User: How can a binder cover a greasy patch of helix while accommodating the charged side chains around it? That is the problem at this site on an archaeal SWIM-type domain-containing protein.

The target is: MGLERMSQKAFKLVKQGRVVKMDNDRYEVVGDHGIYTVARNNAGKLHCTCQGFQTRGRCSHVVAVMIYEAERRRRRKKDVEEKWWNMGEF

The starting 94-residue minibinder is: EEFLAEFDDLSKEEMIDFIEENLKDNGISPEIIKKVIDNLRKKADKFTPAELFIVGIIAAFVADNNGEDPEDIISKMDPKTARKIYKILVDEDS

This is the structural model for those sequences.
Amino acid sequence: MGLERMSQKAFKLVKQGRVVKMDNDRYEVVGDHGIYTVARNNAGKLHCTCQGFQTRGRCSHVVAVMIYEAERRRRRKKDVEEKWWNMGEF
Amino acid sequence: EEFLAEFDDLSKEEMIDFIEENLKDNGISPEIIKKVIDNLRKKADKFTPAELFIVGIIAAFVADNNGEDPEDIISKMDPKTARKIYKILVDEDS
Repeated sequence: MGLERMSQKAFKLVKQGRVVKMDNDRYEVVGDHGIYTVARNNAGKLHCTCQGFQTRGRCSHVVAVMIYEAERRRRRKKDVEEKWWNMGEF
Repeated sequence: EEFLAEFDDLSKEEMIDFIEENLKDNGISPEIIKKVIDNLRKKADKFTPAELFIVGIIAAFVADNNGEDPEDIISKMDPKTARKIYKILVDEDS
């Protein structure tokens, strides 16, 4: 099953810290055999330079970036909420 | 700091709303987002919030890029499969 393996690879990439955010629209993903660029097009949709994405429209690198951004956004939201609580101390 | 631990305090409904926001921010088409979210709500009792996140992200990505039906993808990502992926993330082998 390709979906399970792709999913496992993607989550492992994030856990291992292999997703590097370069700016709001561009990421580098450190794979076992090279570094791949994942970038947003004008519609905000992620694309990857790897052969799997170019030929099949799917790869673990794009999924890893999606996971990375979701976790990062969740952490920032919680950090802001904690900051508001601290600023409002009585 | 455990991976995905930030999501463990979310209810299933909160997680589904969060997934929807994430999909919009990543440029997933509105039609695909609606289908994924509807399916997650129908099957929410079968998954933990973390498993909903795993299944939702994968289904949306594959459906949007390959034209596959989100329902078919989510069916392949049953709770057993989602749990296997979750275990890799949190190192729950003890």

Advisor: It has to suit both the target's nonpolar Phe11, Val63, Met66 and Ile67 and its basic Arg40, Lys45, Arg73 and Arg74. All structures and binding effects here are inferred by computation, not measured. Each design is compared with the reference, the best so far, which is initially the starting binder.

User: What does p.Ile57Lys do in the binder?

Advisor: Predicted binding is much weaker. Ile57, in the binder's fourth helix, rests against target Met66, and with lysine the complex cannot be modelled reliably. The likely cause is a charge placed against a nonpolar surface.

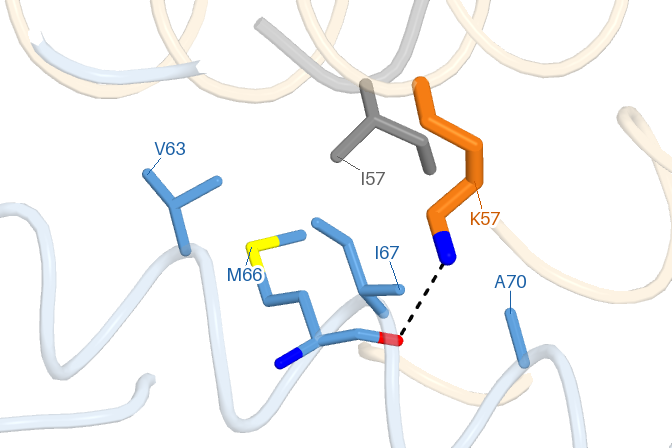
The p.Ile57Lys site, with the old side chain gray, the new one orange, and target Val63, Met66, Ile67 and Ala70 blue. Here and below, any dashes link polar atoms that lie close in one sampled model; the text follows the consensus of the predictions, so the two can differ.

User: And p.Leu10Met?

Advisor: Predicted affinity is essentially unchanged. Either side chain at this loop position lies against target Arg74, so methionine seems to do the same job. Leucine stays.

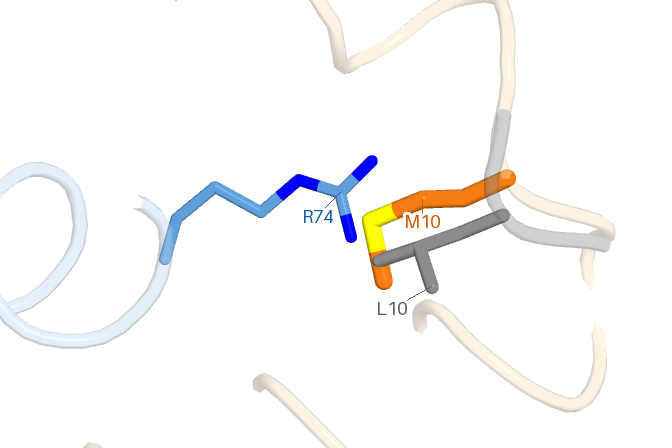
The p.Leu10Met substitution beside target Arg74.

User: What about p.Leu4Ile + p.Phe53Met?

Advisor: The predicted effect is neutral, and neither is kept. Binder Phe53 covers target Phe11, Ile67 and Ala70, whereas methionine retains only Phe11. Binder position 4 loses its glancing contact with target Phe11 and Glu71. Gains elsewhere, including a hydrogen bond from binder Asn65 to target Lys45, may compensate.

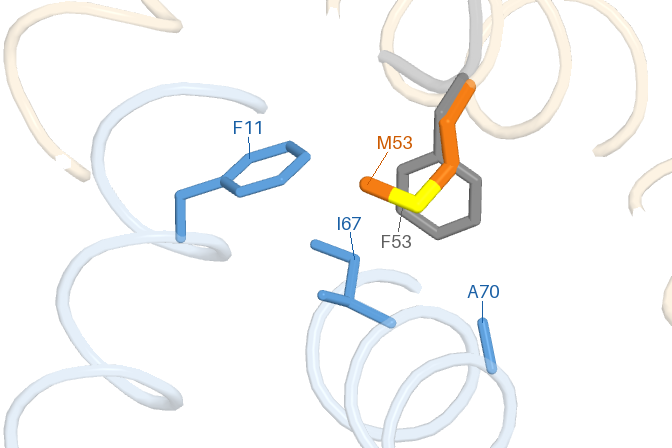
The p.Phe53Met substitution with target Phe11, Ile67 and Ala70.

User: How does p.Ile57Met fare?

Advisor: Computed binding holds about level, so isoleucine remains. Methionine preserves the contact with target Met66. Taken with the lysine result, this suggests that the position needs nonpolar character more than a particular shape.

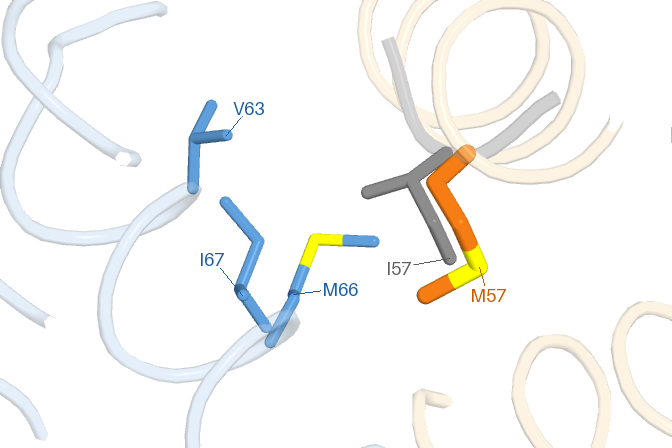
The p.Ile57Met substitution near target Val63, Met66 and Ile67.

User: What happens with p.Asn22Asp?

Advisor: Predicted affinity is about the same, and the reference stands. Aspartate keeps asparagine's contact with target Ala70 and adds a salt bridge to Arg73, but binder Asp25 loses its backbone hydrogen bond to target Arg40. The gain and loss may cancel.

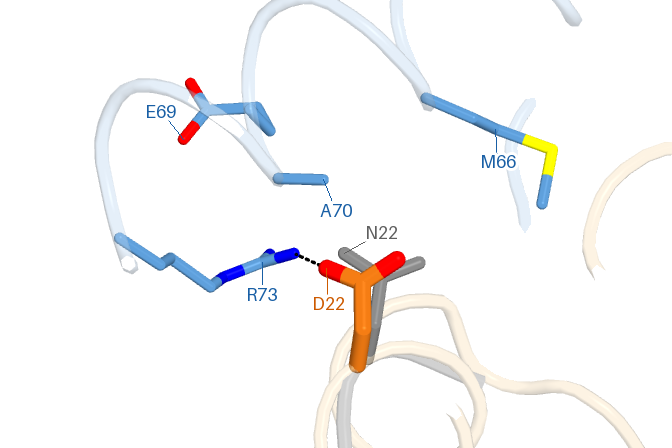
The p.Asn22Asp substitution among target Met66, Glu69, Ala70 and Arg73.

User: And p.Ile58Val + p.Asp93Pro?

Advisor: Predicted affinity is higher, and both enter the reference. Binder Ile58 presses on target Ser7 and Val63, which the smaller valine only brushes. Position 93 has no lasting target contact before or after. Elsewhere, binder Lys76, Ile85 and Glu92 gain contacts with target Leu3, Glu4 and Lys15, respectively. The binder may settle differently, but neither substitution can be credited alone.

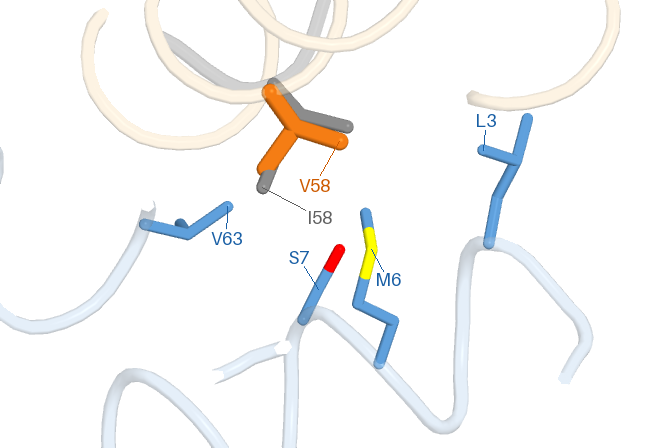
The p.Ile58Val substitution with target Leu3, Met6, Ser7 and Val63.

User: What does p.Leu89Val do?

Advisor: It is expected to enhance affinity and is carried forward. Like leucine, valine in the sixth helix touches target Phe11 and makes a backbone hydrogen bond to Lys15. Binder Lys84 gains a salt bridge to target Glu4, while binder Phe3 leaves target Ile67. A shorter side chain may seat the helix better, though its own contacts show no difference.

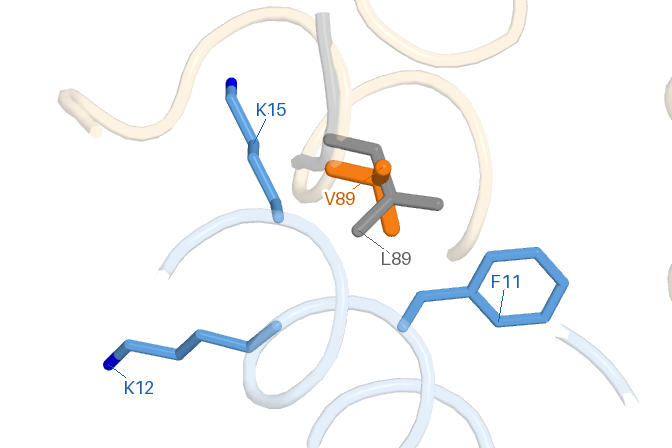
The p.Leu89Val substitution beside target Phe11, Lys12 and Lys15.

User: How about p.Leu4Asp + p.Asn65Ile?

Advisor: Computed binding goes down sharply, and both are dropped. In the reference, binder Leu4 meets target Phe11 and Glu71, while binder Asn65 lies against target Phe53 and Gly57. This design has no dependable bound structure. Aspartate could be unwelcome beside an aromatic ring and another acid, but either substitution might be responsible.

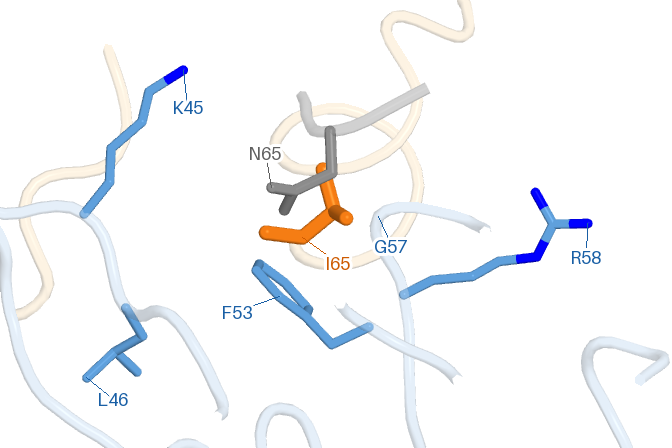
The p.Asn65Ile substitution with target Lys45, Leu46, Phe53, Gly57 and Arg58.

User: And p.Asn65Ile alone?

Advisor: Predicted affinity is far lower, so this substitution is costly by itself and asparagine stays. Isoleucine still reaches target Phe53 and Gly57, but neighbouring binder Asn66 loses its hydrogen bond to the backbone of target Arg56. Binder Glu6 also loses its salt bridge to target Lys78 and sits near the like-charged Glu71. This end of the fourth helix appears to prefer a polar residue.

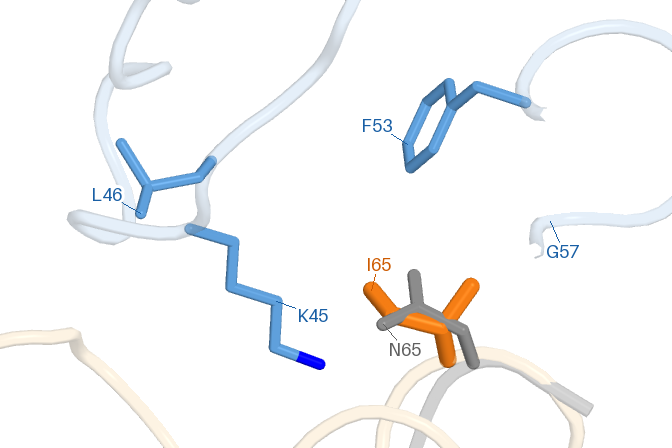
The p.Asn65Ile substitution near target Lys45, Leu46, Phe53 and Gly57.

User: What comes of p.Leu4Ile + p.Leu10Met?

Advisor: The predicted effect is positive, making this the reference. Binder Ile4 keeps target Phe11 but gives up a backbone hydrogen bond to Glu71, and binder Met10 stays on target Arg74. Among other shifts, binder Phe3 regains target Ile67 and binder Glu6 pairs with target Arg74. Both substitutions appear in earlier neutral designs, so the benefit may depend on their combination or on the changed background.

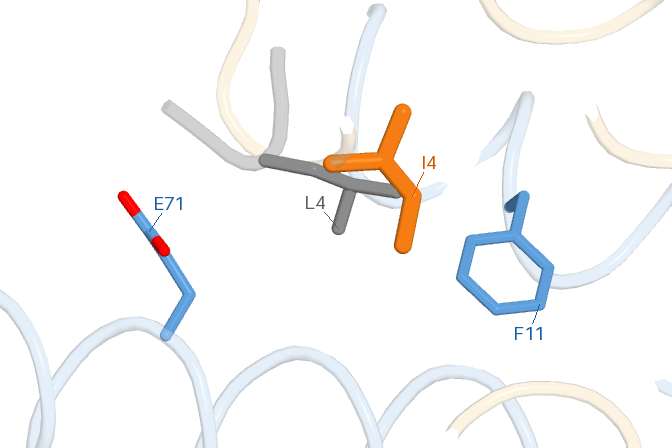
The p.Leu4Ile substitution beside target Phe11 and Glu71.

User: What about p.Phe3Glu + p.Phe61Met?

Advisor: Predicted binding is far weaker, and neither is retained. Binder Phe3 spans target Phe11, Val14, Lys15, Ile67 and Glu71. Binder Phe61, in the fourth helix, nestles among target Met6, Phe53, Arg58, Val62, Val63 and Met66. Without these rings no convincing complex emerges, plausibly because broad nonpolar contacts are lost, though their separate contributions are unknown.

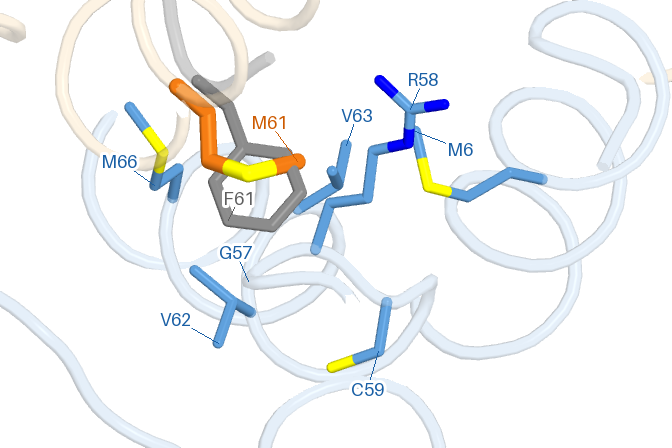
The p.Phe61Met substitution amid target residues including Met6, Arg58, Val62, Val63 and Met66.

User: And p.Phe61Tyr + p.Met77Leu?

Advisor: This pair is expected to reduce affinity and is set aside. Tyrosine keeps much of phenylalanine's packing but loses target Met6 and Phe53, and binder Asn65 also parts from target Phe53. Binder loop residue 77 only grazes target Leu3 and Ser7 either way. The added hydroxyl may fit poorly, although it is not tested alone.

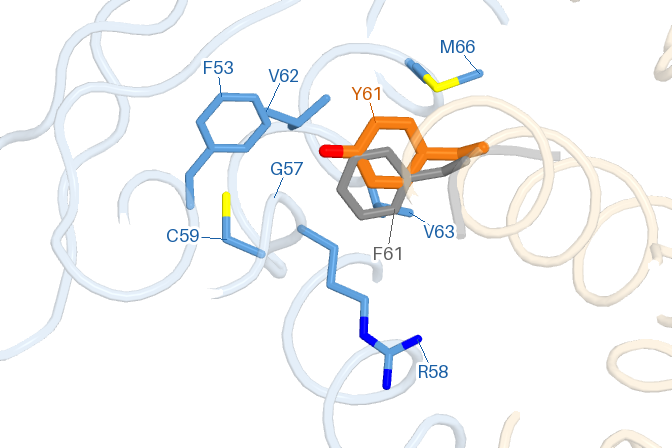
The p.Phe61Tyr substitution amid target residues including Phe53, Arg58, Val62, Val63 and Met66.

User: How does p.Glu21Tyr + p.Val90Glu fare?

Advisor: Computed binding goes down, leaving the reference in place. Binder Glu21, in the second helix, forms salt bridges with target Arg73 and Lys77, whereas tyrosine merely leans on Arg73. Binder position 90 loses its backbone hydrogen bond to target Lys15. Either loss could matter.

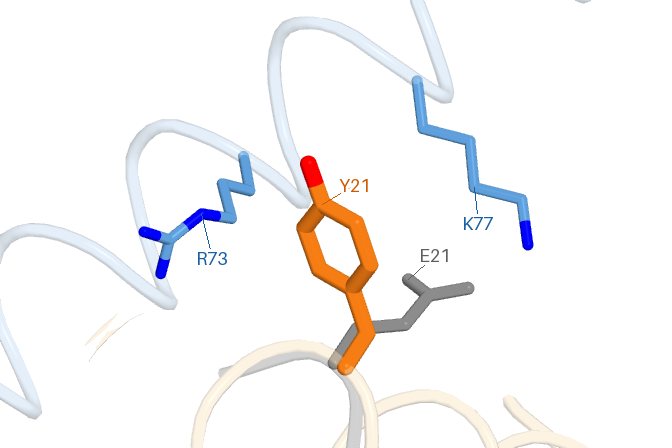
The p.Glu21Tyr substitution beside target Arg73 and Lys77.

User: What does p.Met10Asp + p.Ile85His do?

Advisor: The predicted effect is strongly negative, so both are discarded. Binder Asp10 replaces packing against target Arg74 with a salt bridge, but binder Glu6 loses its own bridge to that arginine. In the sixth helix, binder Ile85 contacts target Glu4, Ser7 and Gln8, while histidine keeps only Gln8. The design seems to swap ion pairs while sacrificing packing.

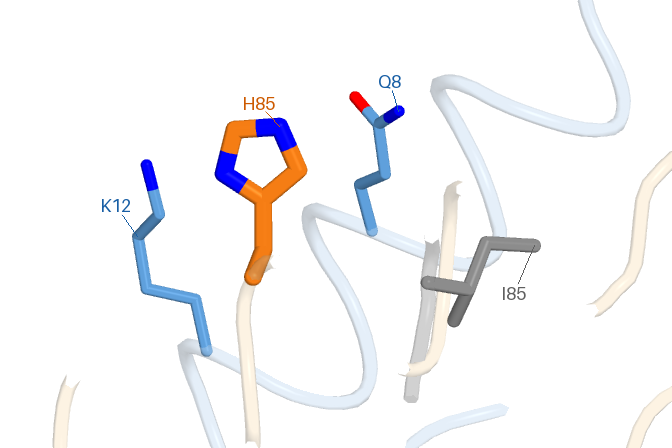
The p.Ile85His substitution near target Gln8 and Lys12, with the old binder superimposed on the new pose.

User: And p.Asn26Ile + p.Ile73Leu?

Advisor: Predicted affinity is much lower, and the reference holds. Binder Asn26 hydrogen-bonds to target Arg40 and touches Leu46 and Met66. Isoleucine keeps Met66 but can bond to Arg40 only through its backbone. Binder residue 73 scarcely reaches target Leu3 in either form. Binder Phe3 also loses target Phe11, Val14 and Lys15, suggesting a wider disturbance that cannot be assigned to one substitution.

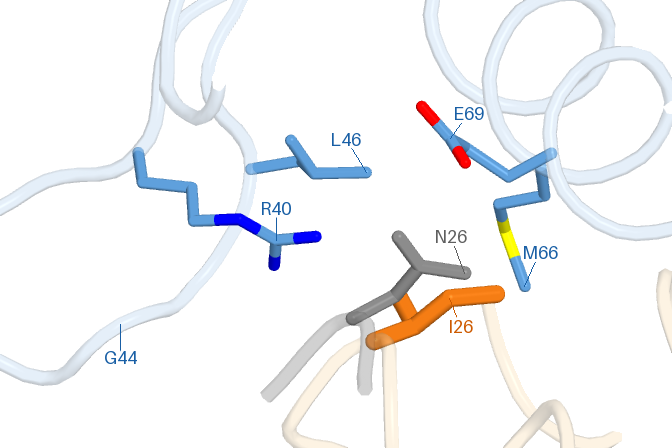
The p.Asn26Ile substitution with target Arg40, Gly44, Leu46, Met66 and Glu69.

User: What about p.Phe18Tyr + p.Val89Lys?

Advisor: Predicted binding is weaker, and neither is adopted. Binder Phe18 lies across target Ala70, Arg73 and Arg74. Tyrosine packs only against Ala70 but hydrogen-bonds to the backbone of Ala70 and Arg74. Binder Lys89 loses valine's contacts with target Phe11 and Lys15, and the lost packing may outweigh the new bonds.

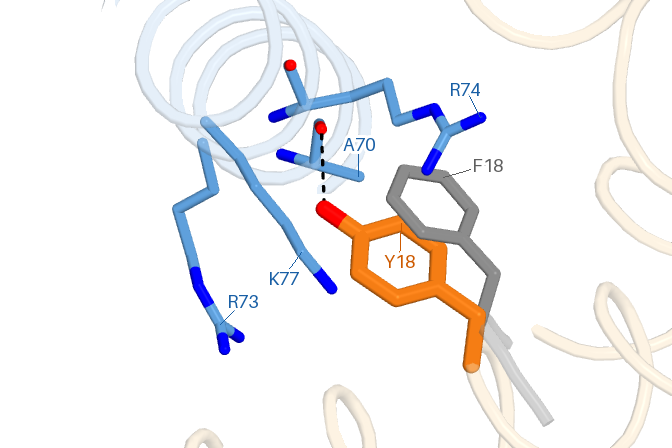
The p.Phe18Tyr substitution beside target Ala70, Arg73, Arg74 and Lys77.

User: What happens with p.Phe61His + p.Glu92Ser?

Advisor: Computed binding goes up, and both join the reference. Histidine gives up target Met6 and Met66, keeps Phe53, Arg58, Val62 and Val63, and hydrogen-bonds to the backbone of Cys59. Binder Asn65 gains hydrogen bonds to target Lys45 and Gly57. Binder Ser92 loses glutamate's salt bridge to target Lys12 and hydrogen bond to Gln16. A compact polar ring plausibly suits this target loop, but its effect is not separated from serine's.

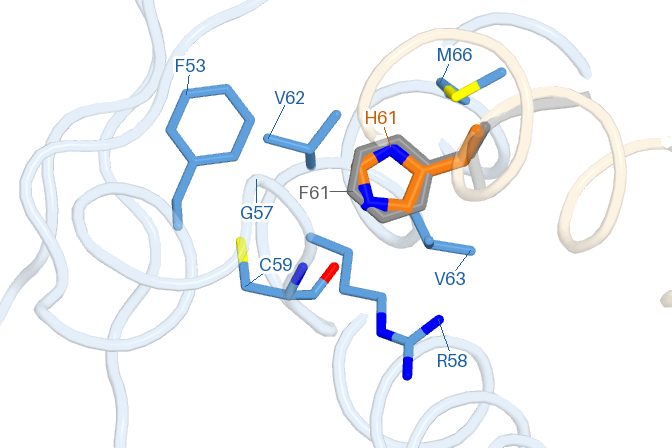
The p.Phe61His substitution amid target residues including Phe53, Arg58, Cys59, Val62 and Val63.

User: And p.Asn22Met + p.His61Phe?

Advisor: This design is expected to reduce affinity greatly and is not kept. Binder Met22 lies against target Glu69, Ala70 and Arg73 but lacks asparagine's hydrogen bond to the Met66 backbone. Binder Phe61 recovers target Met66 while forfeiting the bond to Cys59. Added nonpolar contact apparently fails to replace these hydrogen bonds.

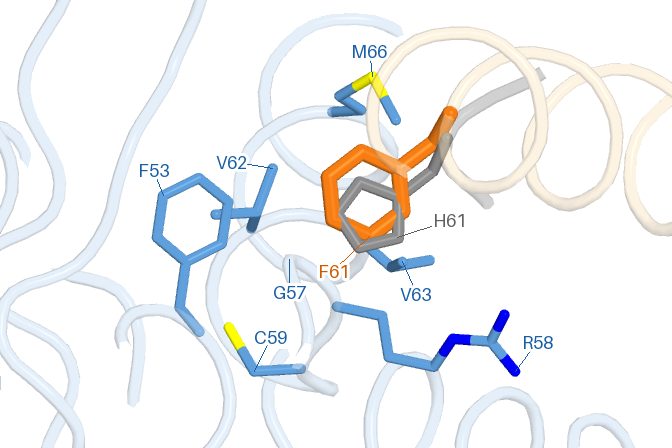
The p.His61Phe substitution amid target residues including Phe53, Arg58, Cys59, Val63 and Met66.

User: Which design is best overall?

Advisor: It carries p.Leu4Ile + p.Leu10Met + p.Ile58Val + p.Phe61His + p.Leu89Val + p.Glu92Ser + p.Asp93Pro. Its predicted affinity is far higher than the starting binder's, and its interface is modelled with confidence.

Its sequence is: EEFIAEFDDMSKEEMIDFIEENLKDNGISPEIIKKVIDNLRKKADKFTPAELFIVGIVAAHVADNNGEDPEDIISKMDPKTARKIYKIVVDSPS

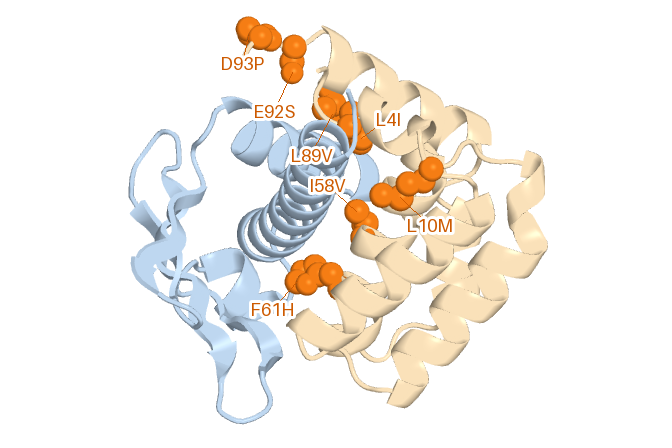
The whole final complex, with the target pale blue, the binder pale orange and side chains that differ from the start as orange spheres.

User: What does this target want from a binder?

Advisor: The predictions favor a nonpolar centre, with binder Phe3, Ile4, Phe53, Ile54 and Val89 around target Phe11, and isoleucine or methionine at binder position 57 against target Met66. Bigger is not always better: valine is preferred to leucine at binder position 89.

Around that centre, they favor hydrogen-bonding side chains: binder Asn22, Asn26, His61 and Asn65, reaching target Met66, Arg40, Cys59 and Lys45, respectively. Binder acids Glu6, Glu21, Asp25 and Asp64 complement target Arg74, Arg73 and Lys45.

The clearest things to avoid in the binder are lysine at 57 and isoleucine at 65. Charges at 3 or 89, tyrosine at 21 or 61, and nonpolar residues at 22 or 26 also look unfavorable in the predictions, though that evidence comes only from paired substitutions.